Designing a minibinder against a HIT domain-containing protein

The target is a HIT domain-containing protein from the Parcubacteria group.

Target sequence: MKCVFCEKPEIMERAIVKNRLAFAFLTNIPIVSGHTLVSPVRCVKKIDDLTSEEYQAIFDLVNKLKKVYEKLFGAEGFNCAWNEGEVAGQSVPHFHLHLLPRKKGDTGITEYDPRKFLYRPGSRKESTEEELKEIAQNVKNVLVQHTYE

Starting binder sequence: SYFNVIFPDGSSKIMNPDELKEFLKKNVKSLSDSQVDEFVEVLASVFDEPEDTLFFYAKGLFQKARSRF

Structure prediction before any mutation:
């Protein structure tokens, strides 16, 4: 069974550009003006399922779209993100990279405040150096064990 | 530069930048001629190295042209 990106003609109505393995289209629920989705043509759920060529095709479009958005829309920066799994907010099980063009003083089209995307000052406590060293050592220990197996 | 433009009926047409400018001026009435010219010149400069598989959707081009300015 194919997902809504594969089946719905409305997606093609919002499509802007494609190359051989990827296409870009405007989301119908934008956070900011110009909020764009970039997806592989092949219906795959997670980024680790992409081929090397699909990675290249997606980021080729992203990089070109950034230049267009800078030159024509005055974009001064970009957020790029993707979600994997429903818990992380992936509502369509077809990989899609979110590209948000940003400008100083921009506001969201919906109630979402894009100025706080990924980071909210004061919402998190800084970790101590000791905590960071312990966490890093624990991760490193697991990686060493996996390498020798 | 050339643009391979896909229409809603699934057909496509290859356009050079001047042809694309005329196409958009005819189809996007909310923009001035100079706004269309700038839009197409930027697209041509960014997509200057042609790829045989690069396609632009006509309807998306209209929406994007309207939304930029």
């Amino acid at each position: 069974m194919k997902c809504v990106f594969c089946e719905k003609p409305e997606i093609m109505e919002r499509a802007i550009v494609k190359n051989r393995l990827a296409f870009a289209f405007l989301t119908n629920i934008p956070i900011v003006s110009g909020h764009t989705l970039v997806s592989p043509v092949r219906c795959v759920k997670k980024i680790d399922d992409l081929t090397s060529e699909e990675y290249q095709a997606i980021f080729d479009l992203v990089n070109k779209l950034k230049k267009v958005y800078e030159k024509l829309f005055g974009a001064e920066g970009f957020n790029c993100a993707w979600n994997e799994g429903e818990v992380a907010g992936q509502s369509v099980p077809h990989f899609h990279l979110h590209l948000l063009p940003r400008k100083k003083g921009d506001t969201g089209i919906t109630e979402y405040d894009p100025r706080k995307f990924l980071y909210r000052p004061g919402s998190r406590k800084e970790s101590t150096e000791e905590e960071l060293k312990e966490i890093a050592q624990n991760v490193k220990n697991v990686l060493v064990q996996h390498t020798y197996e | 530069s050339y643009f391979n433009v896909i229409f809603p009926d699934g057909s496509s047409k290859i356009m050079n930048p001047d042809e694309l400018k005329e196409f958009l001026k005819k189809n996007v009435k909310s923009l001035s001629d100079s706004q269309v010219d700038e839009f197409v010149e930027v697209l041509a400069s960014v997509f200057d190295e042609p790829e045989d598989t690069l396609f632009f959707y006509a309807k998306g081009l209209f929406q994007k042209a309207r939304s930029r300015f």

Every structure and binding outcome here is a prediction, with no experimental measurement behind it.

Should S45Q/F55Q be expected to bind worse than the starting design? Yes, it is predicted to bind worse, so the starting design remains the running best. There, binder Ser45 on helix 2 only grazes target Lys71, while binder Phe55 on strand 3 rests against target Lys18 and pairs with its backbone. The variant cannot be placed reliably on the target, so contacts cannot explain the loss.

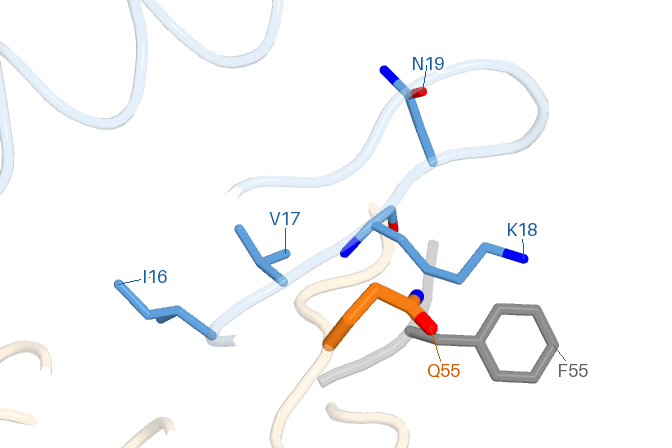
F55Q, with the variant overlaid on the earlier pose, showing the old side chain in gray, the new one in orange, and target Ile16, Val17, Lys18 and Asn19 in blue. The close-ups each come from a single predicted structure, whose polar contacts are dashed; the discussion ignores those that don't recur across predictions.

Does V42W/L43R raise predicted binding? It doesn't; it lowers it sharply, and the design is dropped. On helix 2 of the running best, Val42 meets target Lys71 and Leu72, and Leu43 meets target Val68. No dependable pose emerges for the variant. Plausibly, tryptophan is too bulky or arginine brings a charge onto a nonpolar surface.

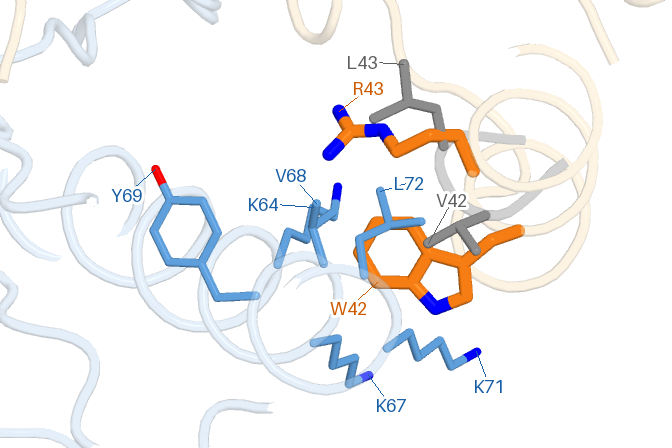
V42W/L43R, overlaid on the earlier pose, near target Val68, Lys71 and Leu72.

Does R68I/F69L make the binder bind better in the model? No, predicted binding stays about the same, and the running best stands. Binder Ile68 touches target Phe73 as the arginine did, and binder Leu69 settles against target Leu72, which the phenylalanine hardly reached. The pose shifts, adding contacts elsewhere but breaking the salt bridge from binder Lys59 to target Glu13, so gains and losses may cancel.

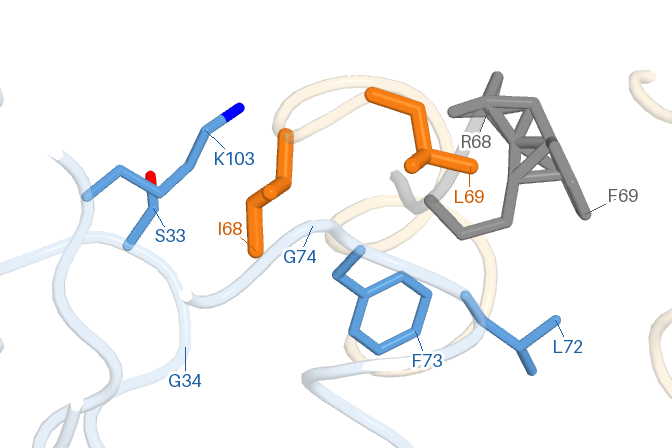
R68I/F69L, with the old binder overlaid on the new pose, near target Ser33, Leu72 and Phe73.

What is the call on T53E/Y57N/K64F: keep, cut or indifferent? Keep; predicted binding improves greatly, and this becomes the running best. On binder helix 3, Lys64 contacts target Tyr69 and Phe73, hydrogen-bonding to the former. Phe64 gives up that bond but also reaches target Ile16, Leu65 and Val68, a hydrophobic patch well suited to an aromatic ring. Binder Asn57 trades the tyrosine's packing against target Met12, Ala15 and Lys18 for hydrogen bonds to the backbone of target Ala15 and Ile16. Binder Glu53 replaces a scarcely engaged threonine and forms a salt bridge with target Arg20. All three may contribute.

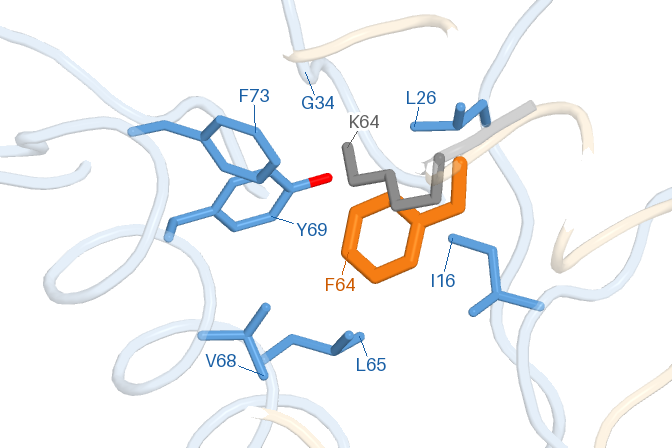
K64F among target Ile16, Leu65, Val68, Tyr69 and Phe73.

For predicted binding, is E38L/E53Y an upgrade or a downgrade? A downgrade, so it is set aside. Binder position 38 lies against target Leu72 with either side chain. Binder Tyr53, being neutral, cannot keep the salt bridge to target Arg20 and only brushes it, and binder Glu51 loses its bridge to target Lys64. These lost charge pairs may account for the decline.

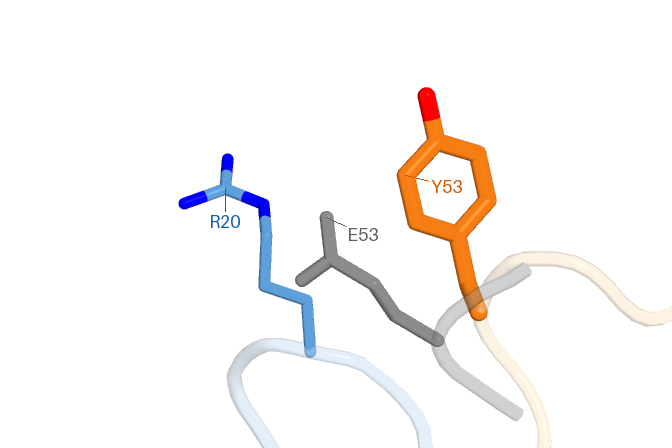
E53Y beside target Arg20.

Should V42D/K59E be expected to bind worse than the running best? Yes, it is predicted to be worse and is not kept. Binder Asp42 retains the valine's contacts with target Lys71 and Leu72 but loses Val68, a poor partner for a carboxylate. Binder Glu59 turns a salt bridge with target Glu13 into a faint contact between like charges. Either mismatch could be costly.

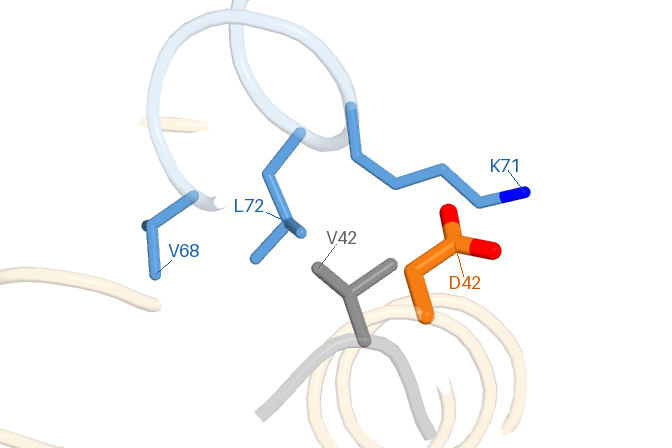
V42D near target Val68, Lys71 and Leu72.

Does L54M/F64Y raise predicted binding? It doesn't; it lowers it greatly, and the running best stays. Of the hydrophobic patch around binder Phe64, Tyr64 keeps only target Phe73, which suggests that the added hydroxyl is hard to bury there. Binder Met54 also holds target Val17 while losing the leucine's contact with target Asn19, so the tyrosine cannot take sole blame.

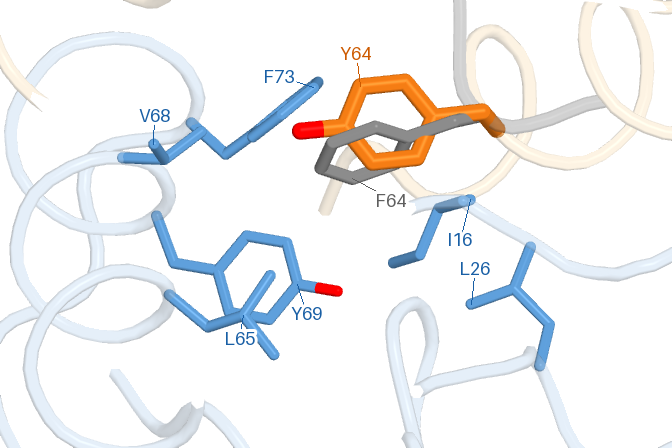
F64Y with target Ile16, Leu65, Val68, Tyr69 and Phe73.

Does F47L/Q63L improve modelled binding? No, it is predicted to bind far worse and is discarded. Binder Phe47, in a loop, spans target Val17 on a strand and target Lys64 on a helix, whereas the smaller leucine reaches only the lysine. Binder position 63 moves from target Leu26 to Arg14. The salt bridges made by binder Glu51 and Glu53 also disappear, perhaps because the loop sits differently.

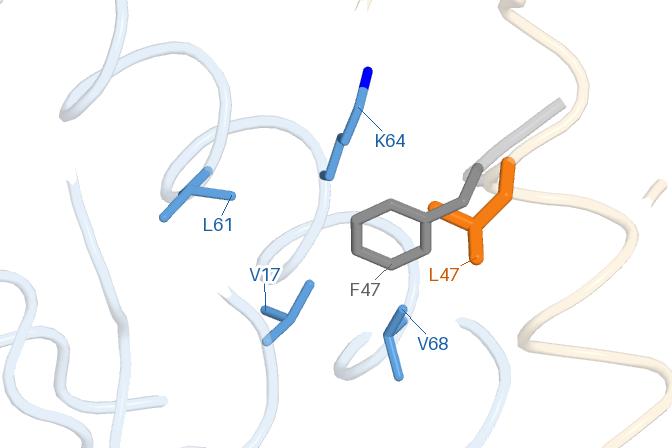
F47L near target Val17, Leu61, Lys64 and Val68.

Keep, cut or indifferent on E38L/L54V/G60Q? Cut; predicted binding worsens. Binder Leu38 preserves the contact with target Leu72, but the shorter Val54 only skims target Ile16 and Val17, where leucine packed against Val17 and Asn19. Binder Gln60 adds a hydrogen bond to the backbone of target Arg14, which glycine hardly touched. That gain may be outweighed by looser packing and by binder Asp52 approaching the like-charged target Asp60.

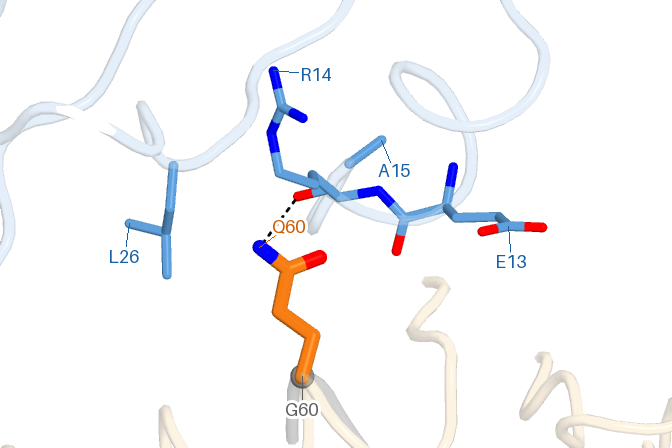
G60Q, with the old binder overlaid on the new pose, near target Glu13, Arg14, Ala15 and Leu26.

Is F55W/S67P an upgrade or a downgrade in predicted binding? A downgrade, and it is not carried forward. Binder Trp55 keeps the backbone hydrogen bond to target Lys18 and adds packing against Lys18 and Asn19. Binder Pro67 loses only the serine's marginal contacts with target Leu26 and Ser33. The contacts do not explain the loss, though proline, lacking a backbone NH, may disturb helix 3.

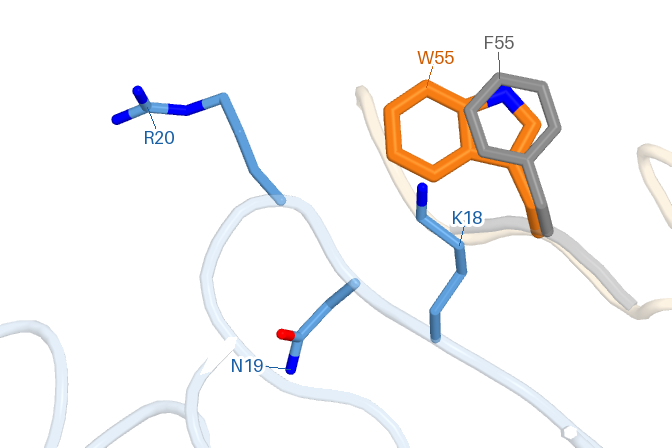
F55W beside target Lys18, Asn19 and Arg20.

Should S45D/F47S/G60K be expected to bind worse than the running best? Yes, the prediction is far worse, so it is dropped. In the running best, Ser45 hydrogen-bonds to target Lys71, Phe47 spans target Val17 and Lys64, and Gly60 lies lightly against target Glu13 through Ile16. The variant's pose is uncertain, so loss of the ring and crowding by lysine remain conjectures.

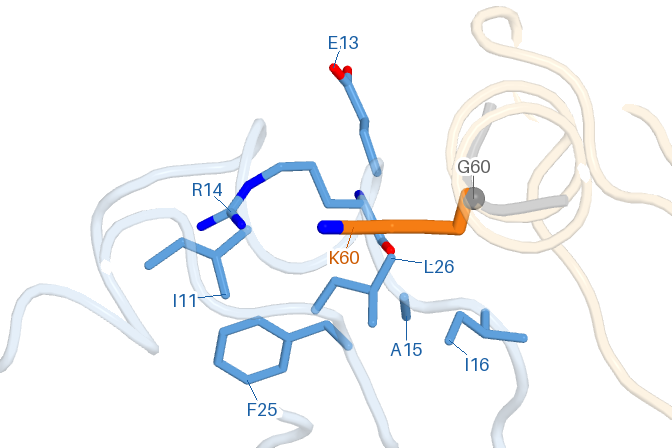
G60K, overlaid on the earlier pose, near target Glu13, Arg14, Ala15 and Ile16.

Does F47M/F55Y raise predicted binding? It doesn't; it lowers it, leaving the running best unchanged. Binder Met47 keeps target Val17 and Lys64 and adds Leu65, while binder Tyr55 keeps the backbone bond to target Lys18 and adds packing there. These contacts do not account for the decline. Methionine's flexibility may matter, as may binder Glu53 losing its packing against target Arg20.

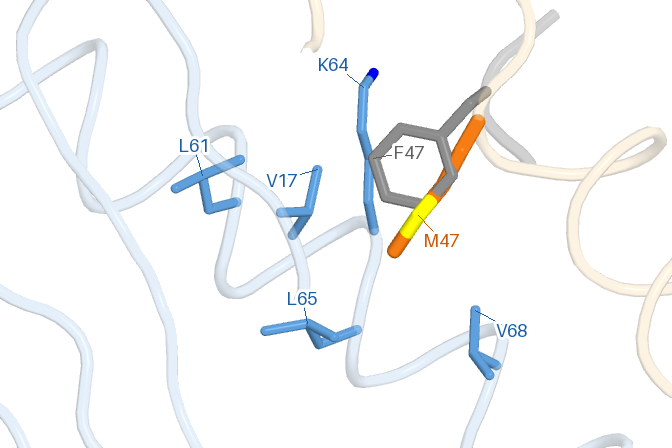
F47M near target Val17, Lys64 and Leu65.

Does F55E/Q63E make the binder bind better in the model? Yes, predicted binding goes up, giving a new running best. Binder Glu63 forms a salt bridge with target Arg14, where the glutamine leaned on target Leu26. Binder Glu55 retains the backbone bond to target Lys18, which needs no aromatic ring. Both acids sit near basic target residues, so complementary charge is a reasonable explanation, although their shares cannot be separated.

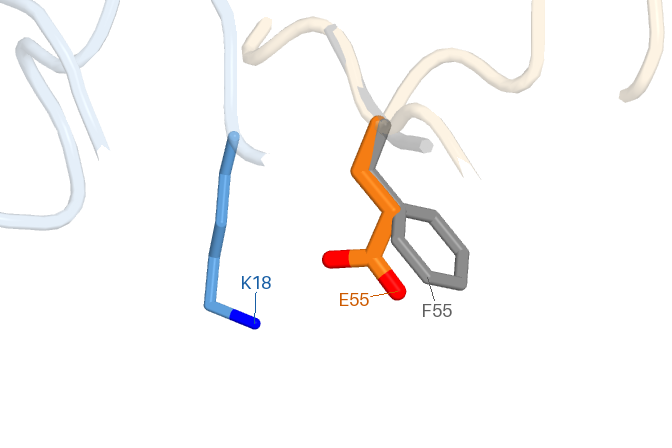
F55E beside target Lys18.

What is the call on L54I/R68L: keep, cut or indifferent? Keep; predicted binding improves, and the running best takes both substitutions. Binder Ile54 contacts target Val17 and Asn19 as leucine did, and its branched shape may suit the approach to strand 3. Binder Leu68 exchanges the arginine's hydrogen bond to target Ser33 and contact with Phe73 for packing against target Tyr69 and Leu72, plausibly extending the hydrophobic interface.

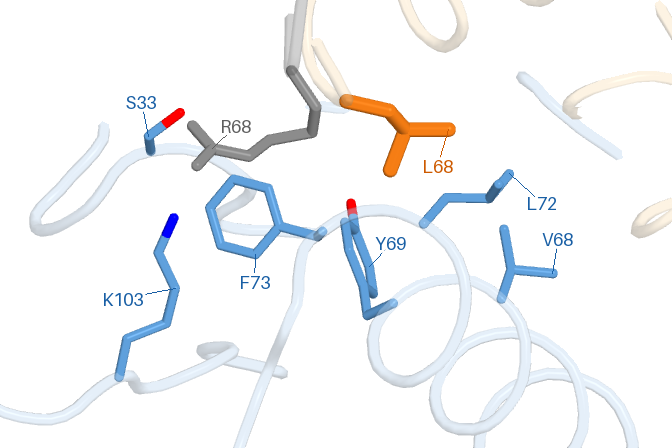
R68L near target Ser33, Tyr69, Leu72 and Phe73.

For predicted binding, is E49H/F56W/E63R an upgrade or a downgrade? Neither; it is a sideways move and is not adopted. Binder His49 loses a faint contact with target Lys64. Binder Trp56 adds target Ile16 to the existing Val17 contact, but binder Phe47 and Ile54 lose hold of that valine. Binder Arg63 swaps the salt bridge with target Arg14 for a hydrogen bond to the backbone of target Glu13. The exchanges appear to balance.

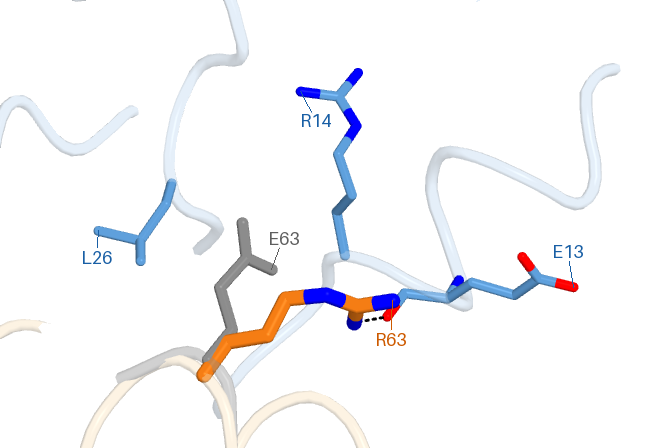
E63R near target Glu13, Arg14 and Leu26.

Should E53Y/N57T be expected to bind worse than the running best? No, it is predicted to bind about the same, and the running best stays. Binder Glu53 now only grazes target Arg20, so Tyr53 packs there with no salt bridge to lose, which may distinguish this design from E38L/E53Y. Binder Thr57 hydrogen-bonds to the backbone of target Glu13 and Ala15 in place of the asparagine's bonds to Met12 and Ile16, apparently a fair trade.

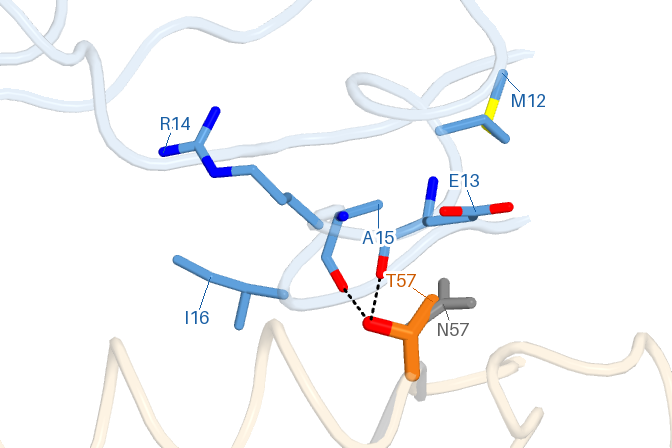
N57T beside target Met12, Glu13, Ala15 and Ile16.

The best design overall carries T53E/L54I/F55E/Y57N/Q63E/K64F/R68L. It is predicted to bind far better than the starting design, and its interface is modelled with confidence.

Final binder sequence: SYFNVIFPDGSSKIMNPDELKEFLKKNVKSLSDSQVDEFVEVLASVFDEPEDEIEFNAKGLFEFARSLF

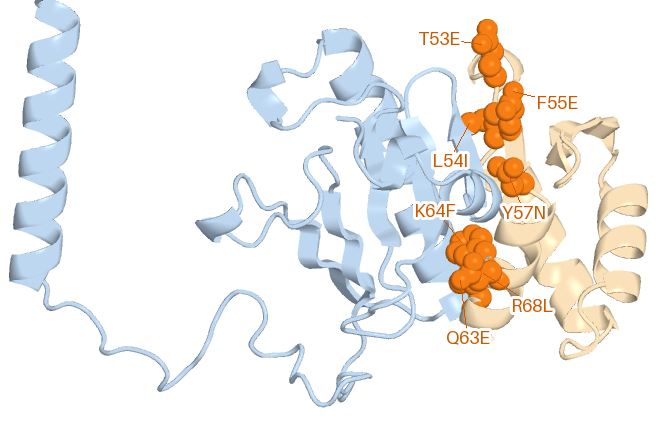
The whole final complex, with the target in pale blue, the binder in pale orange and the side chains that differ from the start as orange spheres.

The predictions favor a binder that covers the target's hydrophobic surface with closely fitting nonpolar side chains. Binder Phe64 sits among target Ile16, Leu65, Val68 and Tyr69, with binder Leu68 against Tyr69 and Leu72. Binder Phe39, Val42 and Val46 line the target helix around Val68 and Leu72, while binder Phe47, Ile54 and Phe56 gather around target Val17.

Along the target's strand, the predictions favor backbone hydrogen bonds from binder positions 55 and 57 to target Lys18 and Ile16, with a small polar residue such as asparagine or threonine at 57. Acids suit the basic surroundings: binder Asp52 pairs with target Lys64, binder Glu55 lies by target Lys18, and binder Glu63 pairs with target Arg14, although a design with arginine at 63 fares about as well.

The predictions disfavor designs that put charge or great bulk at binder positions 42 and 43, replace Phe47, add a hydroxyl to Phe64, use valine or methionine at 54, enlarge Ser45 or Gly60, or place proline in helix 3. Each of these substitutions comes with others in the same design, so the preference at any single position remains an inference.